The target is protein GrpE from Stenotrophomonas maltophilia.

Target sequence: MNHEHPDIESQQSAADAAAAAGVNDEVERLRAELDQVKADVLRERADLENQRKRVARDIEQARKFANEKLLGELLPVFDSLDAGLKAAGDDAHPLREGLELTYRQLLKVAGDNGLVLLDPTGQPFNPEHHQAISQVPTPGAAPGSVVTVFQKGYLLNERLLRPALVVVAAD

Starting nanobody, numbered sequentially: EVQLVESGGGLVQPGGSLTLSCAASGFTFDKSNMAWYRQAPGKKRELVAFITIIGITDYMDSVKGRFTISRDNAKNSVYLQMNSLRAEDTAVYYCAAYSSSSRNTSWGQGTLVTVSS

Predicted complex (target, then binder):
């Protein structure tokens, strides 16, 4: 075998092939590094988006219930207005009409902030929203229906702030 | 621990009067609705009178005009003034407190009222 004459071009071609293999190894290493950086960036973007969504939910929850204490402390005011209107009866009187307008406006403001009135006279008893304080035989009423509302209830954004206190028709 | 202690029961003639008292402790009295119930022998406990935290009252029909519920937040006490007593008012009278947050009713041990000639 004449390996002194595997001609100089064969040895230069082997050297060129080895150099090209070294360049290709470096290119594959750089591509792998680039792919890792791209994966890291995508992971970081996903993490930031998940954090953004979590923060947005927390802010919405805080907004929905920011006024819970204030609205809860206003419930006796609603009760007093309701009692005053019942005591005034149905007679047309400027003071009664002003009181009714005030009550409606206050309920409107509270409702725009998520407060929902529970006044369930004639409706079926709902243990999620109502608290029964008595059951009485009531001719003409469906058993288990609300006959009387002693204290109106309120929801805040679907959370029970105060149950309606009710009398329920017995069998 | 919630405690309701009734007093003022006793024997009285028809047409007479009694004042029942209920001393409350172990909860925020001025944020609780209060009531009086009664239970005659062999009958179910029935609501007699109700008073809200702001002093709005209501009564069962048979006692309207004869009974008055009141509260004194400074003394943590609720009262039932009973006038023009009748034999059918004979019962054990219970004080009750309502908690909106726990949805529970707390009960006293009761005080006996007997209306008899």
């Amino acid at each position: 075998m004449n390996h002194e004459h595997p001609d100089i071009e064969s040895q230069q071609s082997a050297a060129d092939a080895a150099a090209a293999a070294g360049v290709n190894d470096e290119v594959e290493r750089l591509r792998a590094e680039l792919d890792q950086v791209k994966a890291d960036v995508l992971r970081e973007r996903a993490d930031l988006e998940n954090q953004r969504k979590r923060v947005a939910r927390d802010i919405e929850q805080a907004r929905k219930f920011a006024n819970e204490k204030l609205l809860g402390e206003l419930l006796p005011v609603f009760d007093s207005l309701d009692a005053g209107l019942k005591a005034a009866g149905d007679d047309a009187h400027p003071l009664r009409e002003g009181l009714e307008l005030t009550y409606r406006q206050l309920l409107k403001v509270a409702g725009d902030n998520g407060l929902v009135l529970l006044d369930p006279t004639g409706q079926p008893f709902n243990p999620e929203h109502h608290q029964a304080i008595s059951q009485v035989p009531t001719p003409g009423a469906a058993p288990g229906s609300v006959v009387t509302v002693f204290q109106k209830g309120y929801l805040l954004n679907e959370r029970l702030l105060r149950p309606a206190l009710v009398v329920v028709a017995a069998d | 621990e919630v405690q309701l202690v009734e007093s003022g029961g006793g024997l009285v003639q028809p047409g007479g009067s009694l004042t029942l008292s209920c001393a409350a402790s172990g909860f925020t009295f001025d944020k609780s609705n209060m009531a009086w119930y009664r239970q005659a022998p062999g009958k179910k406990r029935e609501l007699v009178a109700f008073i809200t935290i702001i002093g709005i009252t209501d009564y069962m029909d048979s006692v309207k005009g004869r009974f008055t519920i009141s509260r004194d937040n400074a003394k943590n006490s609720v009262y039932l003034q009973m006038n023009s007593l009748r034999a059918e008012d004979t019962a054990v009278y219970y004080c009750a407190a309502y908690s909106s947050s726990s949805r529970n009713t707390s009960w006293g041990q009761g005080t006996l009222v007997t209306v008899s000639s």

Every structure and binding outcome here is predicted, not measured.

## Variant 1: CDR1 and CDR3

The binder's Asn33 hydrogen-bonds to target Gln151 and rests against Leu165. Its Ser100 grazes target Arg162 and Pro163, while Ser102 has no lasting contact. Do Asn33 to His, Ser100 to Thr and Ser102 to Gly make a stronger binder or a weaker one?

Result: Slightly stronger, as modelled. This becomes the reference, the design that further mutations build on.

His33 keeps both contacts and also packs against target Gln151, while Thr100 and Gly102 only brush the surface. The ring may fit more snugly, but its effect is not isolated.

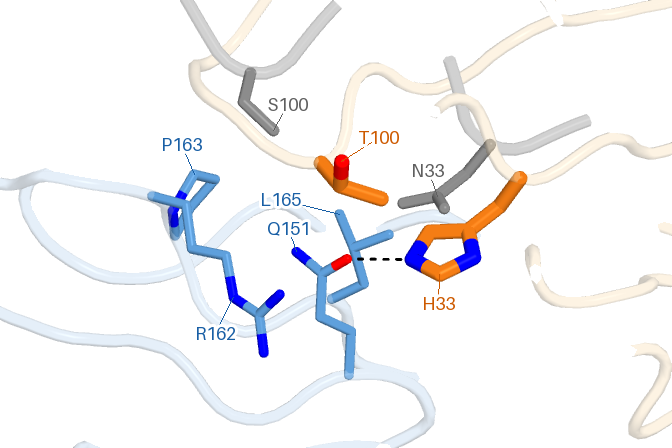
Asn33 to His and Ser100 to Thr near target Gln151, Arg162 and Leu165, with old side chains gray, new ones orange and target residues blue. The close-ups each come from a single predicted structure, whose polar contacts are dashed; the discussion ignores those that don't recur across predictions.

## Variant 2: Position 103

Binder Arg103 hydrogen-bonds to the target backbone at Pro127 and Glu128 and leans on Pro163. What would you expect from Arg103 to Phe?

Result: Expect stronger binding. This is the new reference.

Phe103 lies against target Gln131, Leu160 and Pro163, and its backbone bonds to Gln131. The binder's Thr100 backbone also bonds to target Gln151. Together these may outweigh the lost arginine bonds.

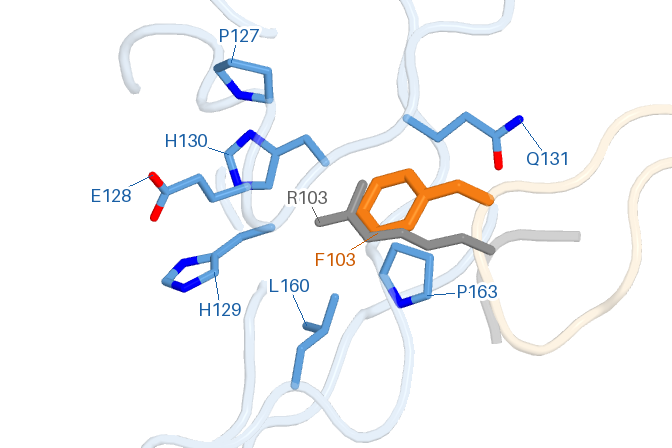
Arg103 to Phe near target Pro127, Glu128, Gln131, Leu160 and Pro163.

## Variant 3: Positions 52 and 103

Binder Thr52 skims target Phe150, and Phe103 holds the contacts just described. Does Thr52 to Asn with Phe103 to Arg affect binding?

Result: It seems to: predicted binding weakens, and the reference stays.

Asn52 grazes target Ala83. Arg103 bonds to the target's Glu128 backbone but gives up Gln131 and Leu160. Undoing the previous mutation is a plausible cause, though not a proven one.

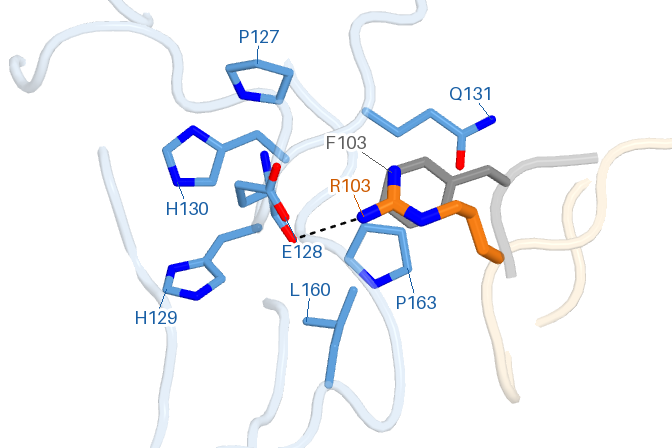
Phe103 to Arg near target Glu128, Gln131, Leu160 and Pro163.

## Variant 4: Two phenylalanines

In CDR2, Ile54 only just reaches target Ala83. In CDR3, Tyr98 sits against target Gln131 and Ile133. Do Ile54 to Phe and Tyr98 to Phe make the binder stick better?

Result: Yes, predicted binding improves, and both join the reference.

Phe54 covers Asp79, Ser80 and Ala83 on a target helix, probably filling space that isoleucine leaves open. Phe98 meets target Ile133 and Leu165, suitable partners for a nonpolar ring.

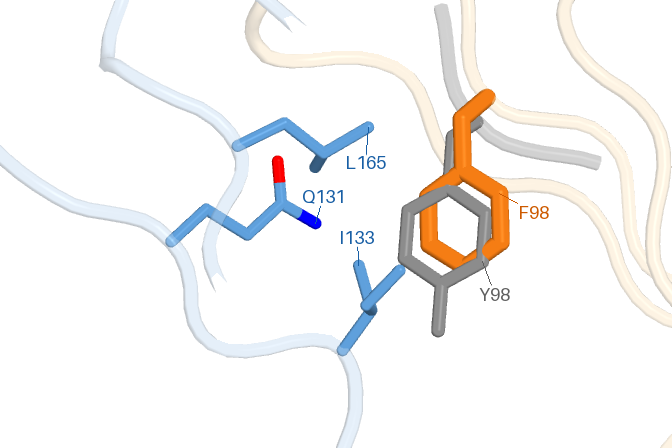
Tyr98 to Phe near target Gln131, Ile133 and Leu165.

## Variant 5: A hydroxyl and a methyl

Binder Phe98 touches that hydrophobic pair, and the Thr100 backbone bonds to target Gln151 and Arg162. With Phe98 to Tyr and Thr100 to Ser, is the binder at least as good as the reference?

Result: Yes, it is predicted to match the reference, which stays.

Tyr98 keeps both partners and adds target Gln131, while Ser100 loses the Gln151 bond. Either ring seems acceptable at 98, suggesting that Phe54 drives the previous gain.

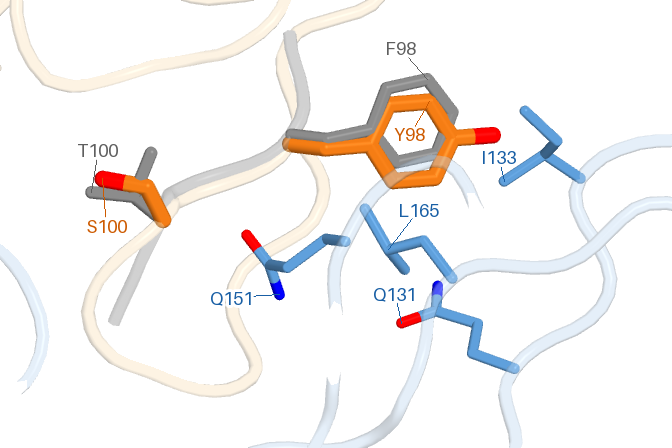
Phe98 to Tyr and Thr100 to Ser near target Gln131, Ile133, Gln151 and Leu165.

## Variant 6: Two asparagines

Neither Ser32 nor Thr52 of the binder now touches the target consistently. Do Ser32 to Asn and Thr52 to Asn strengthen binding or weaken it?

Result: They strengthen predicted binding slightly, and both are carried forward.

Neither asparagine engages the target, although framework Leu47 trades target Ile133 for Phe150. The contacts offer no clear explanation.

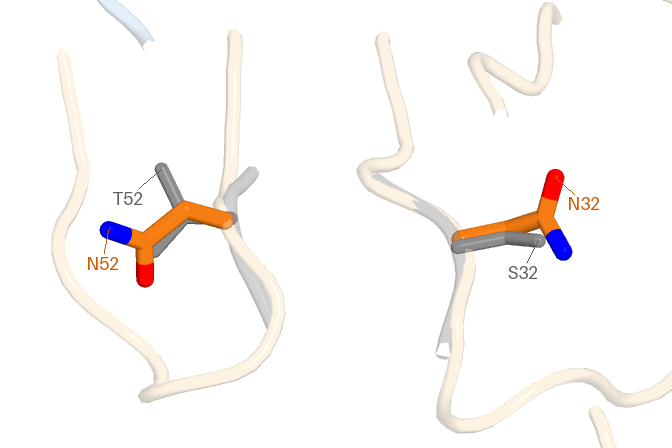
Thr52 to Asn and Ser32 to Asn, with no target residue close enough to draw.

## Variant 7: Serine at 103

In this reference, binder Phe103 packs only against target Pro163. What would you expect from Phe103 to Ser?

Result: Expect weaker binding. Phe103 stays.

Ser103 still meets Pro163, but binder Thr100 loses its bond to target Gln151, and binder Leu47 switches back from target Phe150 to Ile133. The cost may be indirect, through how CDR3 sits.

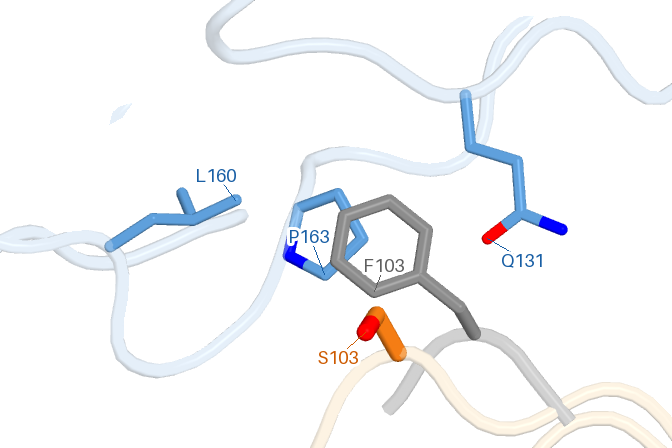
Phe103 to Ser near target Gln131, Leu160 and Pro163.

## Variant 8: Along CDR3

Binder Ser99 lightly touches target Gln151, and Thr105 hydrogen-bonds to target Gln131. Do Ser99 to Pro and Thr105 to Ser affect binding?

Result: They don't appear to in the prediction, and neither is kept.

Both contacts disappear, while the binder's Phe103 backbone picks up a bond to Gln131, perhaps compensating.

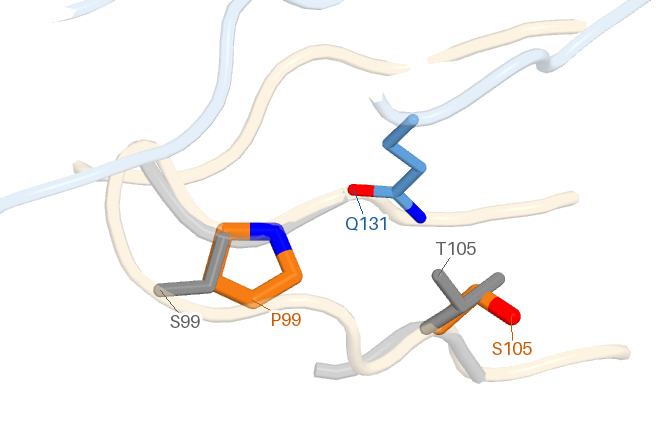
Thr105 to Ser and Ser99 to Pro, with target Gln131.

## Variant 9: All three loops

Binder His33 and the Thr100 backbone both bond to target Gln151, while Phe54 lies on the target helix. Do His33 to Leu, Phe54 to Ser and Thr100 to Lys improve the grip?

Result: No, predicted binding is far worse. The reference stands.

The binder can no longer be placed reliably, so its contacts are unknown. Leucine's side chain cannot hydrogen-bond, serine offers little packing surface, and lysine adds a charge. Any of these could contribute.

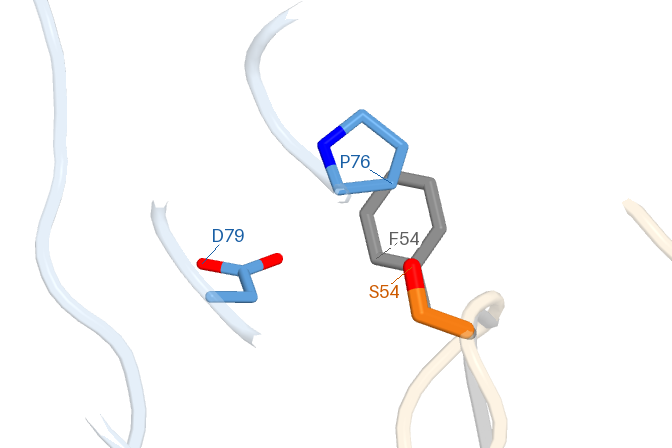
Phe54 to Ser with target Pro76 and Asp79, the old binder overlaid on the new pose.

## Variant 10: Positions 57, 103 and 104

Binder Phe103 rests on target Pro163, while Thr57 and Asn104 have no regular partners. Does a variant with Thr57 to Pro, Phe103 to Gly and Asn104 to Lys measure up to the reference?

Result: Yes, modelled binding is about equal. The reference is unchanged.

Pro57 and Lys104 stay off the target, and the Gly103 backbone bonds to target Gln131. That bond may offset the missing ring in this combination.

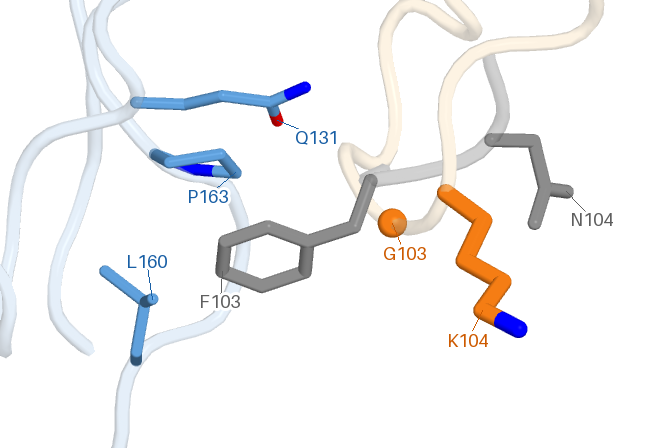
Phe103 to Gly and Asn104 to Lys, with target Gln131, Leu160 and Pro163.

## Variant 11: Proline at 104

Binder Asn104 makes no persistent target contact. Does Asn104 to Pro give a stronger binder or a weaker one?

Result: A weaker one, by prediction, so it is dropped.

Pro104 finds no partner either, and binder Gly102 even gains a backbone bond to target Gln131. The contacts don't explain the loss, but proline's rigid backbone may strain the loop.

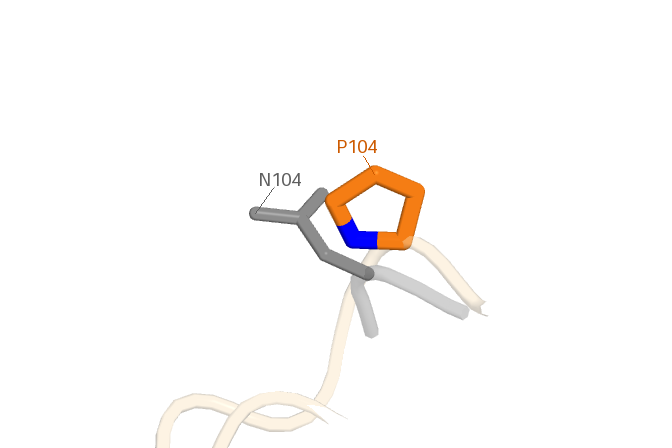
Asn104 to Pro, with no target residue near enough to show.

## Variant 12: The CDR2 rings

Binder Phe50 presses against target Ile133 and Phe150, and Phe54 against target Asp79, Ser80 and Ala83. What would you expect from Phe50 to Met with Phe54 to Asn?

Result: Expect much weaker binding. The reference holds.

Met50 keeps both partners, but Asn54 merely skims target Pro76, Asp79 and Ser80. Lost helix packing is the likelier cause, though methionine may share the blame.

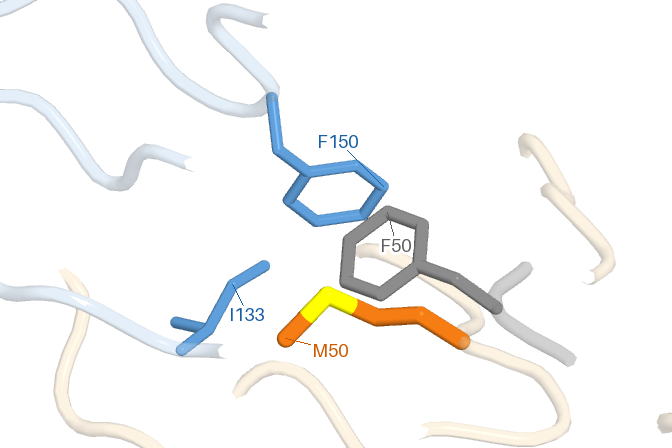
Phe50 to Met near target Ile133 and Phe150.

## Variant 13: Changing charges

Binder Lys31 has no stable target contact, and Phe103 sits on target Pro163. Does Lys31 to Asp with Phe103 to Arg affect binding?

Result: Apparently not. Computed binding is similar, and neither is adopted.

Neither new residue holds on to the target. The contacts don't reveal why arginine is tolerated here, but the value of Phe103 seems to depend on the surrounding sequence.

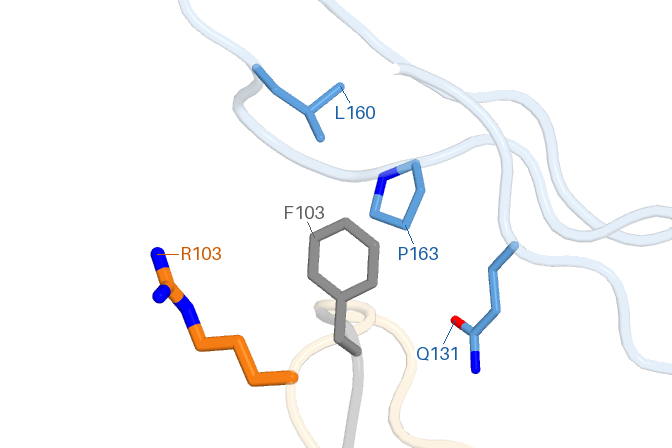
Phe103 to Arg, with target Gln131, Leu160 and Pro163.

## Variant 14: Positions 54, 103 and 105

The binder's Phe54 covers the target helix, its Phe103 meets Pro163, and its Thr105 bonds to Gln131. Do Phe54 to Ala, Phe103 to His and Thr105 to Ser help it stick?

Result: No, predicted binding is far worse, and the reference remains.

Ala54 scarcely reaches target Ala83, while His103 keeps Pro163. Binder positions 100 and 105 lose their hydrogen bonds. Since Ser105 is tolerated in variant 8, the missing ring at 54 is the leading suspect.

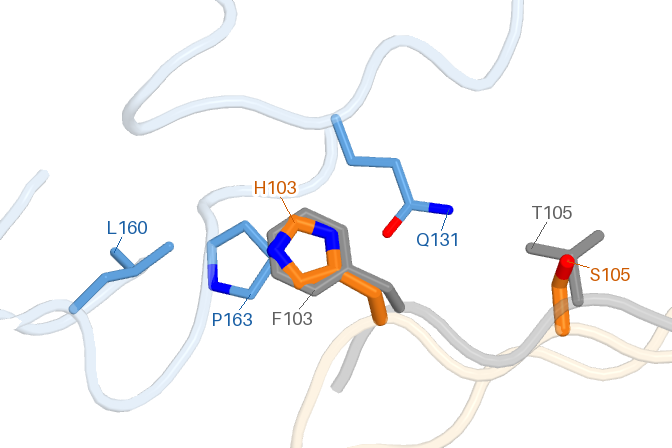
Phe103 to His and Thr105 to Ser, with target Gln131, Leu160 and Pro163.

## What GrpE wants from a binder

The best design is variant 6, predicted to bind far better than the start, with a confidently modelled interface.

Final sequence: EVQLVESGGGLVQPGGSLTLSCAASGFTFDKNHMAWYRQAPGKKRELVAFINIFGITDYMDSVKGRFTISRDNAKNSVYLQMNSLRAEDTAVYYCAAFSTSGFNTSWGQGTLVTVSS

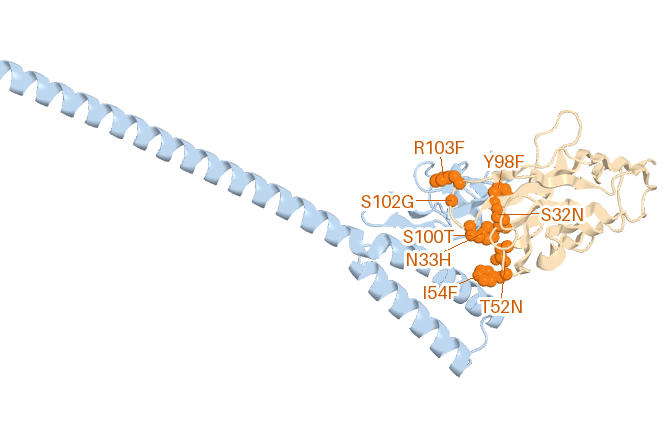
The final complex, with the target pale blue, the binder pale orange and side chains that differ from the start as orange spheres.

The predictions favor a large aromatic side chain at binder position 54, against target Asp79, Ser80 and Ala83. Every variant that puts a small or polar residue there fares far worse, though always alongside other mutations.

They also favor hydrophobic cover for target Ile133, Phe150 and Leu165, supplied by binder Leu47, Phe50 and Phe98, with tyrosine apparently acceptable at 98. Hydrogen bonds complete the fit: binder His33 and the Thr100 backbone hold target Gln151, and binder Tyr37, never varied, holds the target's Ile133 backbone.

At binder position 103, phenylalanine is a good default beside target Pro163, although glycine and arginine pass in some combinations. The predictions argue against serine at 103, proline at 104 and, above all, combinations that remove the ring at 54.